# Reading mutations in a minibinder for a WbuC-family cupin

The target is a cupin-fold metalloprotein of the WbuC family, from the Bacteroidota/Chlorobiota group. Its site is a pocket of strands and loops, flanked by the target's N-terminal segment and loops near its C-terminus.

Target sequence: MTKTAFENPPGGIFKISKDQIESGIAASRKSSRKRMILPIHRKQDAEVQRMINFLQPGTYIRPHLHSMPHASESIVLLQGSIRFFTFDESGEVHADHILRSNLIPDVIDIEPGTWHSFLVLEPDTIIFECKKGPYDAKTDKKFAVWAPEENDPEVETFMKKLSG

Starting binder, with three helices and a short tail: SLNYDVDAMSDADLKALARRIIDSAADKTPEAPAQNGGFTEEEIDLVDRILERLEENGANTVSLKSRYLDILDPSF

Every structure and binding outcome here comes from computation, with no laboratory measurement. Each design mutates the template, meaning the best binder so far, and is compared with it.

## 1. F76R

What happens if the binder ends in arginine? F76 rests against target N53, I61, F118 and I127, while its backbone hydrogen-bonds to H64, H66 and E129.

The mutation is predicted to impair binding severely, and no reliable pose emerges. A charged side chain probably suits this largely nonpolar pocket poorly.

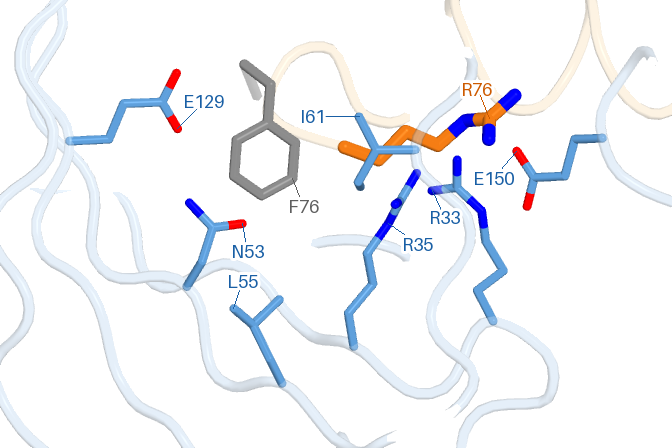
F76R overlaid on the template's pose, with the old side chain gray, the new one orange and target residues blue, including N53, L55, I61 and E129. Here and below, any dashes link polar atoms that lie close in one sampled model; the text goes by what most predictions agree on, which may be fewer bonds.

## 2. T29S

Does removing a methyl group in helix 1 matter? T29 has no lasting contact with the target.

Binding is predicted to improve, and T29S enters the template. S29 makes no consistent contact either, so the interface offers no explanation.

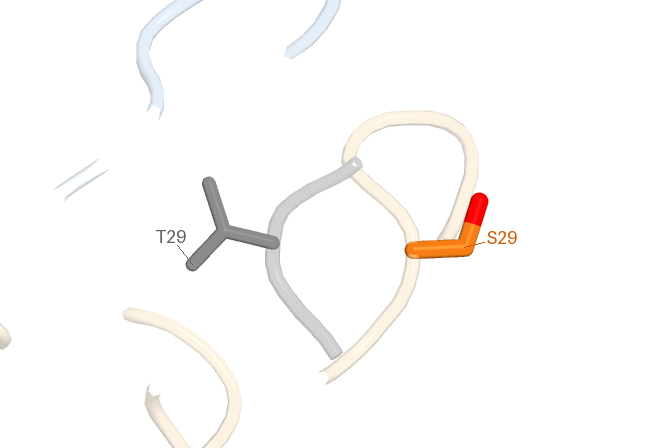
T29S with the old binder overlaid on the new pose, and no target residue near enough to draw.

## 3. D48Q

Can glutamine replace aspartate in helix 2? D48 lies against target M1 and T2, hydrogen-bonding to both the side chain and backbone of T2.

This design is predicted to impair binding greatly and has no dependable pose. Glutamine is longer and uncharged, which may spoil the hydrogen-bond geometry.

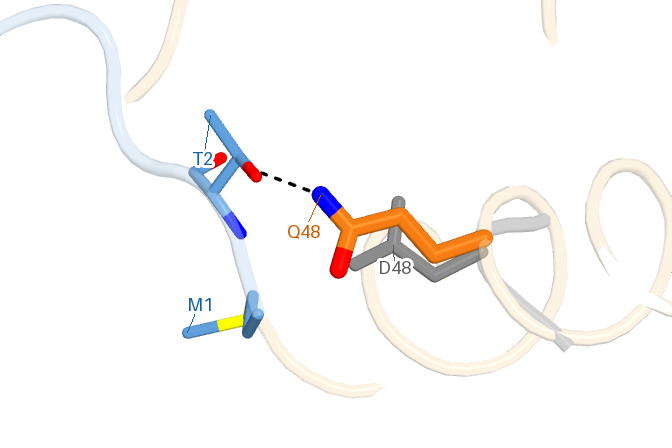
D48Q beside target M1 and T2.

## 4. P74R

How does arginine fare earlier in the tail? P74 touches target Y135, and its backbone hydrogen-bonds to K131.

The prediction is badly impaired binding, with the binder's placement uncertain. Positive charge may be unwelcome among nonpolar neighbors such as target I37, P39 and Y135.

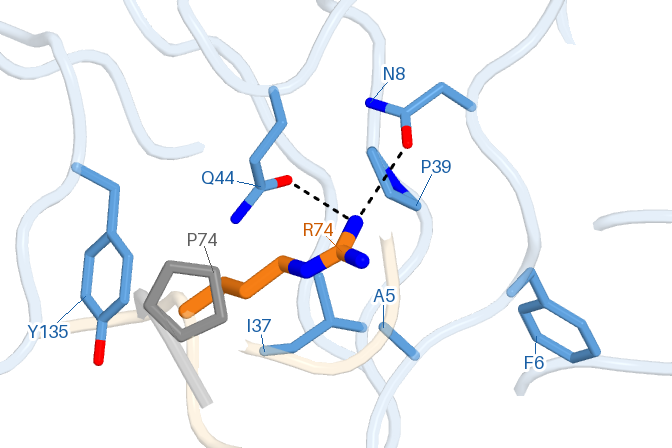
P74R among target A5, I37, P39, Q44 and Y135.

## 5. F76I

Is isoleucine interchangeable with the terminal phenylalanine? In this template, F76 contacts target N53, I61, I75, F118, I127 and E129, with backbone hydrogen bonds to H64, H66, E129, K131 and K141.

Isoleucine is predicted to impair binding, though less than arginine. I76 still touches N53, I61 and F118 but misses I75 and I127, and keeps backbone bonds only to H64 and E129. It probably underfills the pocket.

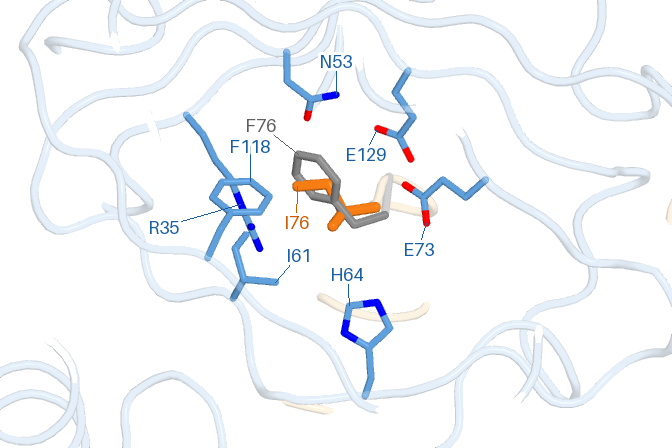
F76I near target N53, I61, H64, F118 and E129.

## 6. E41K+K65I

What follows from reversing one charge and removing another? E41, in helix 2, touches target M1; K65, in helix 3, touches target N151.

Together they are predicted to impair binding sharply, leaving no trustworthy pose. Lysine might repel the target's N-terminal amine, but neither mutation is tested alone.

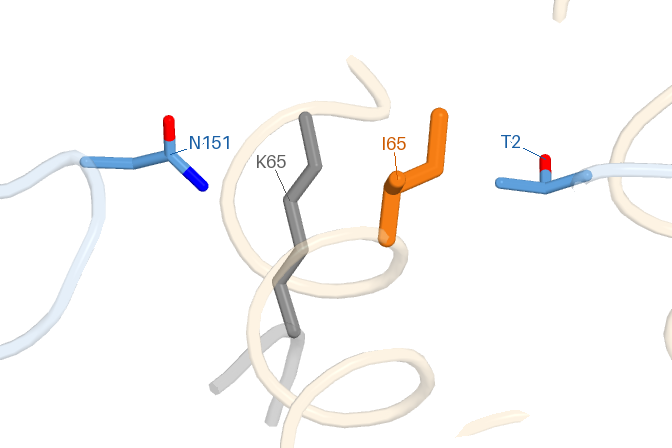
K65I near target T2 and N151.

## 7. P74F

What does an aromatic ring do in place of the tail's proline? P74 contacts target Y135 and bonds through its backbone to K131.

Phenylalanine is predicted to improve binding and joins the template. F74 keeps both interactions and also reaches target A5, I37, P39, H41, Q44 and M51. It seems to fill spare nonpolar space, suggesting that arginine's problem here is charge more than bulk.

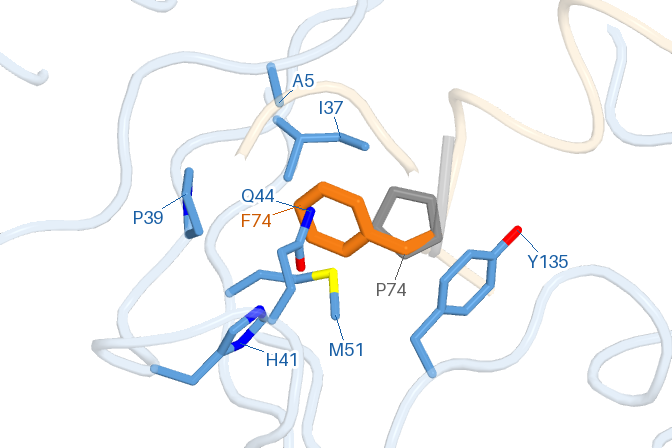
P74F amid target A5, I37, P39, H41, Q44, M51 and Y135.

## 8. L14M+A32G

Can two residues without regular target contacts make a difference? L14 sits in helix 1, and A32 in the following loop.

Improved binding is predicted, so both mutations carry forward. M14 has no persistent contact, while G32 forms a backbone-to-backbone hydrogen bond with target Q44. Binder P30 and E31 now meet target Q44 and D45, respectively, the latter pairing like charges. Glycine's flexibility may help the loop settle, but its effect cannot be separated from methionine's.

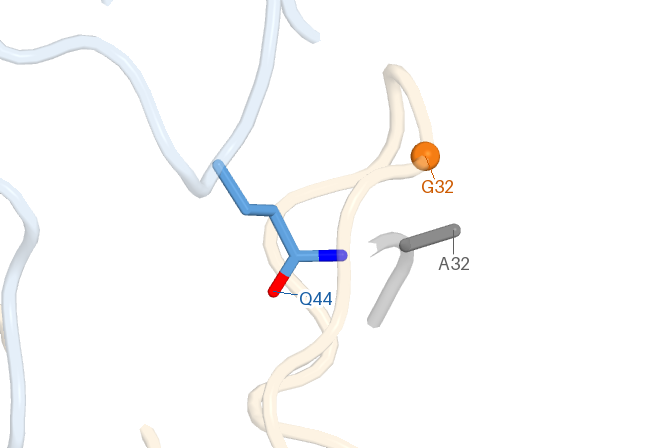
A32G beside target Q44, with the old binder overlaid on the new pose.

## 9. D48E

What if position 48 keeps its charge but grows by one carbon? D48 touches target M1 and T2 and hydrogen-bonds to T2's side chain and backbone.

Glutamate is predicted to impair binding heavily. E48 retains the packing and the bond to T2's backbone, but loses the bond to its side chain. Taken with D48Q, this suggests that aspartate's short reach matters.

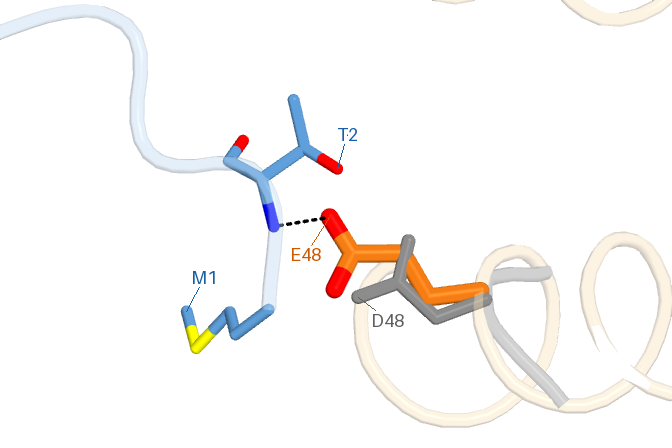
D48E beside target M1 and T2.

## 10. K65G+D73M

How does the binder respond to shedding two charges? K65 touches target N151. D73, in the tail, contacts target T4, forms salt bridges with R33 and R35, and hydrogen-bonds through its backbone to Y135.

The pair is predicted to impair binding drastically, and no convincing pose is found. Methionine cannot form those salt bridges, and glycine may loosen helix 3; either could be responsible.

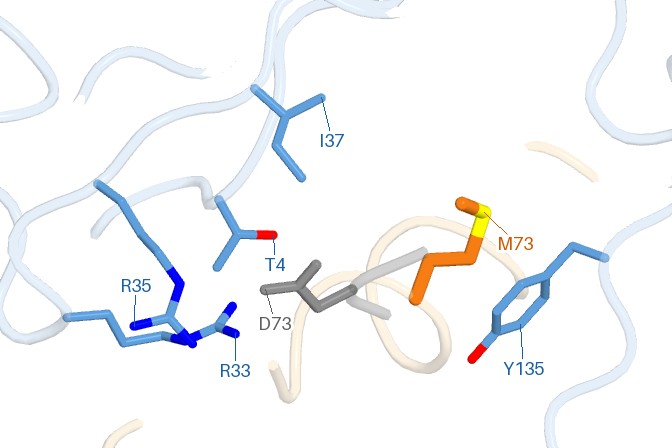
D73M near target T4, R33, R35, I37 and Y135.

## 11. L72A

What does trimming the end of helix 3 do? L72 lies against target T4 and hydrogen-bonds to it through the backbone.

The smaller residue is predicted to impair binding substantially. A72 keeps both interactions, so local contacts do not explain this. Elsewhere, binder G32 and A34 lose backbone bonds to target Q44, hinting that leucine's bulk supports the wider arrangement.

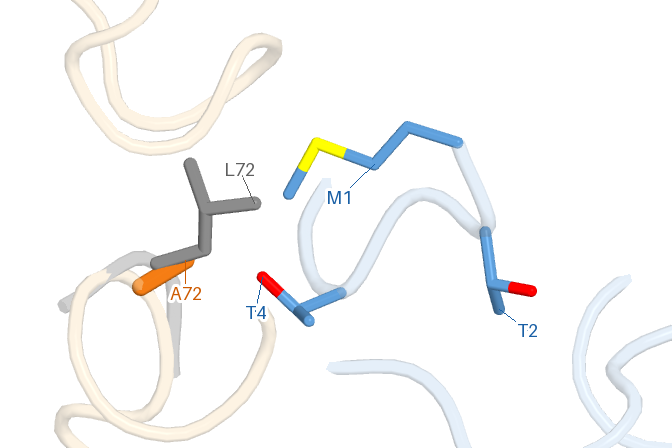
L72A near target M1, T2 and T4.

## 12. P33N

What happens when asparagine replaces a proline in the loop after helix 1? The backbone of P33 hydrogen-bonds to that of target N8.

This change is predicted to improve binding, and the template adopts it. N33 only grazes target N8 and Q44. However, binder S29 now touches target Y135 and hydrogen-bonds to A137's backbone, P30 meets target D136, and E31 leaves the like-charged target D45. A freer loop plausibly allows this shift.

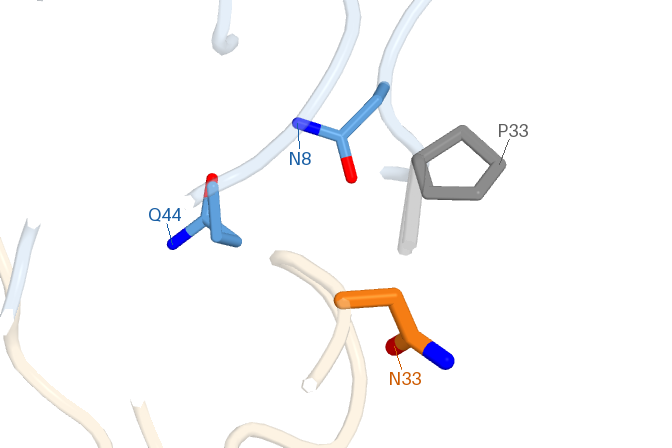
P33N near target N8 and Q44, with the old binder overlaid on the new pose.

## 13. S75Y

How does tyrosine fare between the tail's phenylalanines? S75 touches target I37, and its backbone hydrogen-bonds to K141.

Binding is predicted to be strongly impaired, with no well-defined pose. The ring may crowd the pocket or compete for space with binder F74.

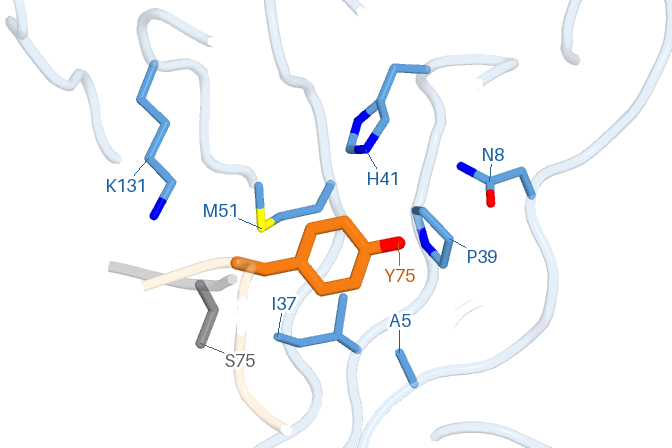
S75Y among target I37, P39, H41, M51 and K131.

## 14. Y68L

Can leucine do tyrosine's job in helix 3? Y68 rests on target T2.

Leucine is predicted to impair binding by a wide margin. L68 touches target M1 instead, while binder D48 loses its bond to T2's backbone and S63 its bond to target E149. The aromatic ring may help position the target's N-terminal segment.

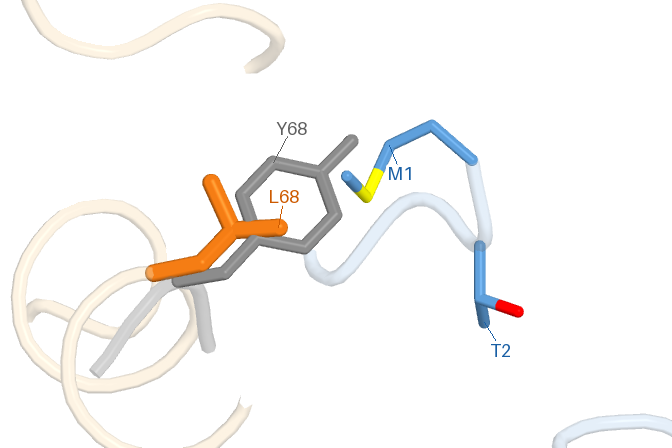
Y68L beside target M1 and T2.

## 15. I71W

What does a larger hydrophobic residue do in helix 3? I71 contacts target A137 and hydrogen-bonds through its backbone to Y135.

Tryptophan is predicted to impair binding markedly. W71 touches target A137 and K138 but loses the Y135 bond. Binder D27's salt bridge with K138 disappears, as do S29's contacts with Y135 and A137. The ring probably pushes helix 1 away from this target loop.

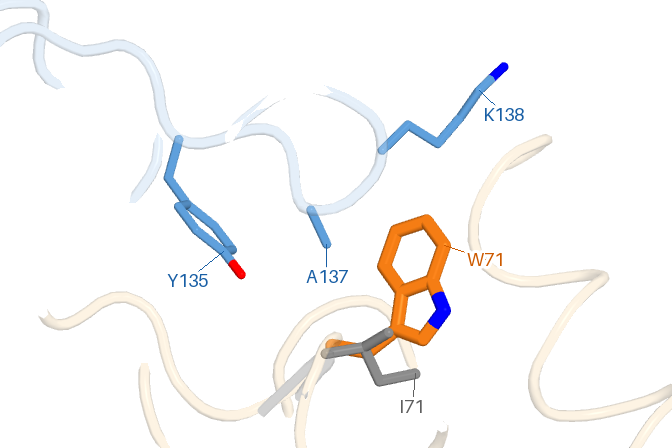
I71W beside target Y135, A137 and K138.

## 16. S63N

Can one hydrogen-bond donor replace another? S63, in helix 3, bonds to target E149.

The swap is predicted to impair binding considerably. N63 keeps that bond, and although binder D48 stops packing against target T2, the contacts give no clear reason for so large an effect.

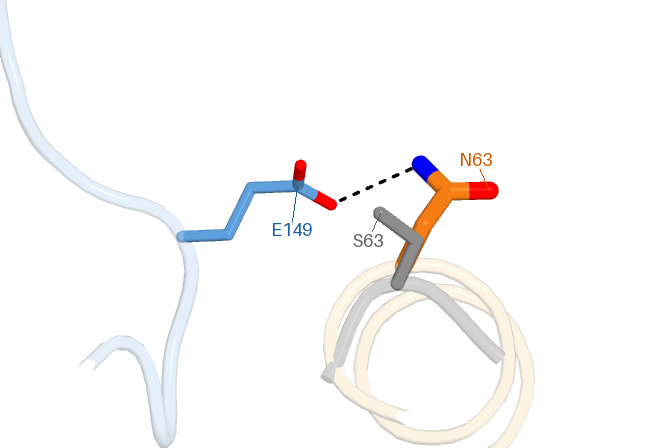
S63N beside target E149.

## The resulting binder

Design 12 is the overall best, carrying L14M+T29S+A32G+P33N+P74F. It is predicted to improve binding greatly over the start, and its interface is modelled with confidence.

Final sequence: SLNYDVDAMSDADMKALARRIIDSAADKSPEGNAQNGGFTEEEIDLVDRILERLEENGANTVSLKSRYLDILDFSF

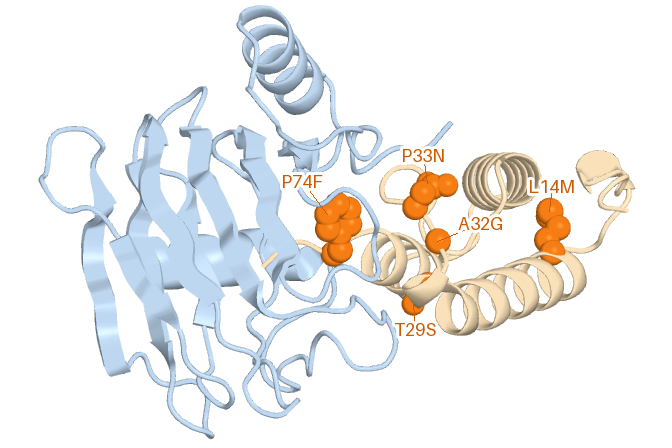
The whole final complex, with the target pale blue, the binder pale orange and side chains that differ from the start as orange spheres.

## What this target wants from a binder

The predictions favor a tail with phenylalanines at binder positions 74 and 76, separated by a small serine. F74 covers target I37, P39, M51 and Y135, while F76 fills the pocket around I61, F118 and I127. Binder D73 complements target R33 and R35, though its role is not tested alone.

Around the pocket, they favor binder D48 and Y68 against target T2, L72 against T4, I71 against A137, and S63 at E149. Glycine at binder position 32 and asparagine at 33 appear to let the loop adjust, and in the final model S29 reaches target A137.

The predictions argue against arginine at binder positions 74 and 76, bulky rings at 71 and 75, smaller side chains at 68, 72 and 76, and longer ones at 48 and 63, even when the chemistry looks similar.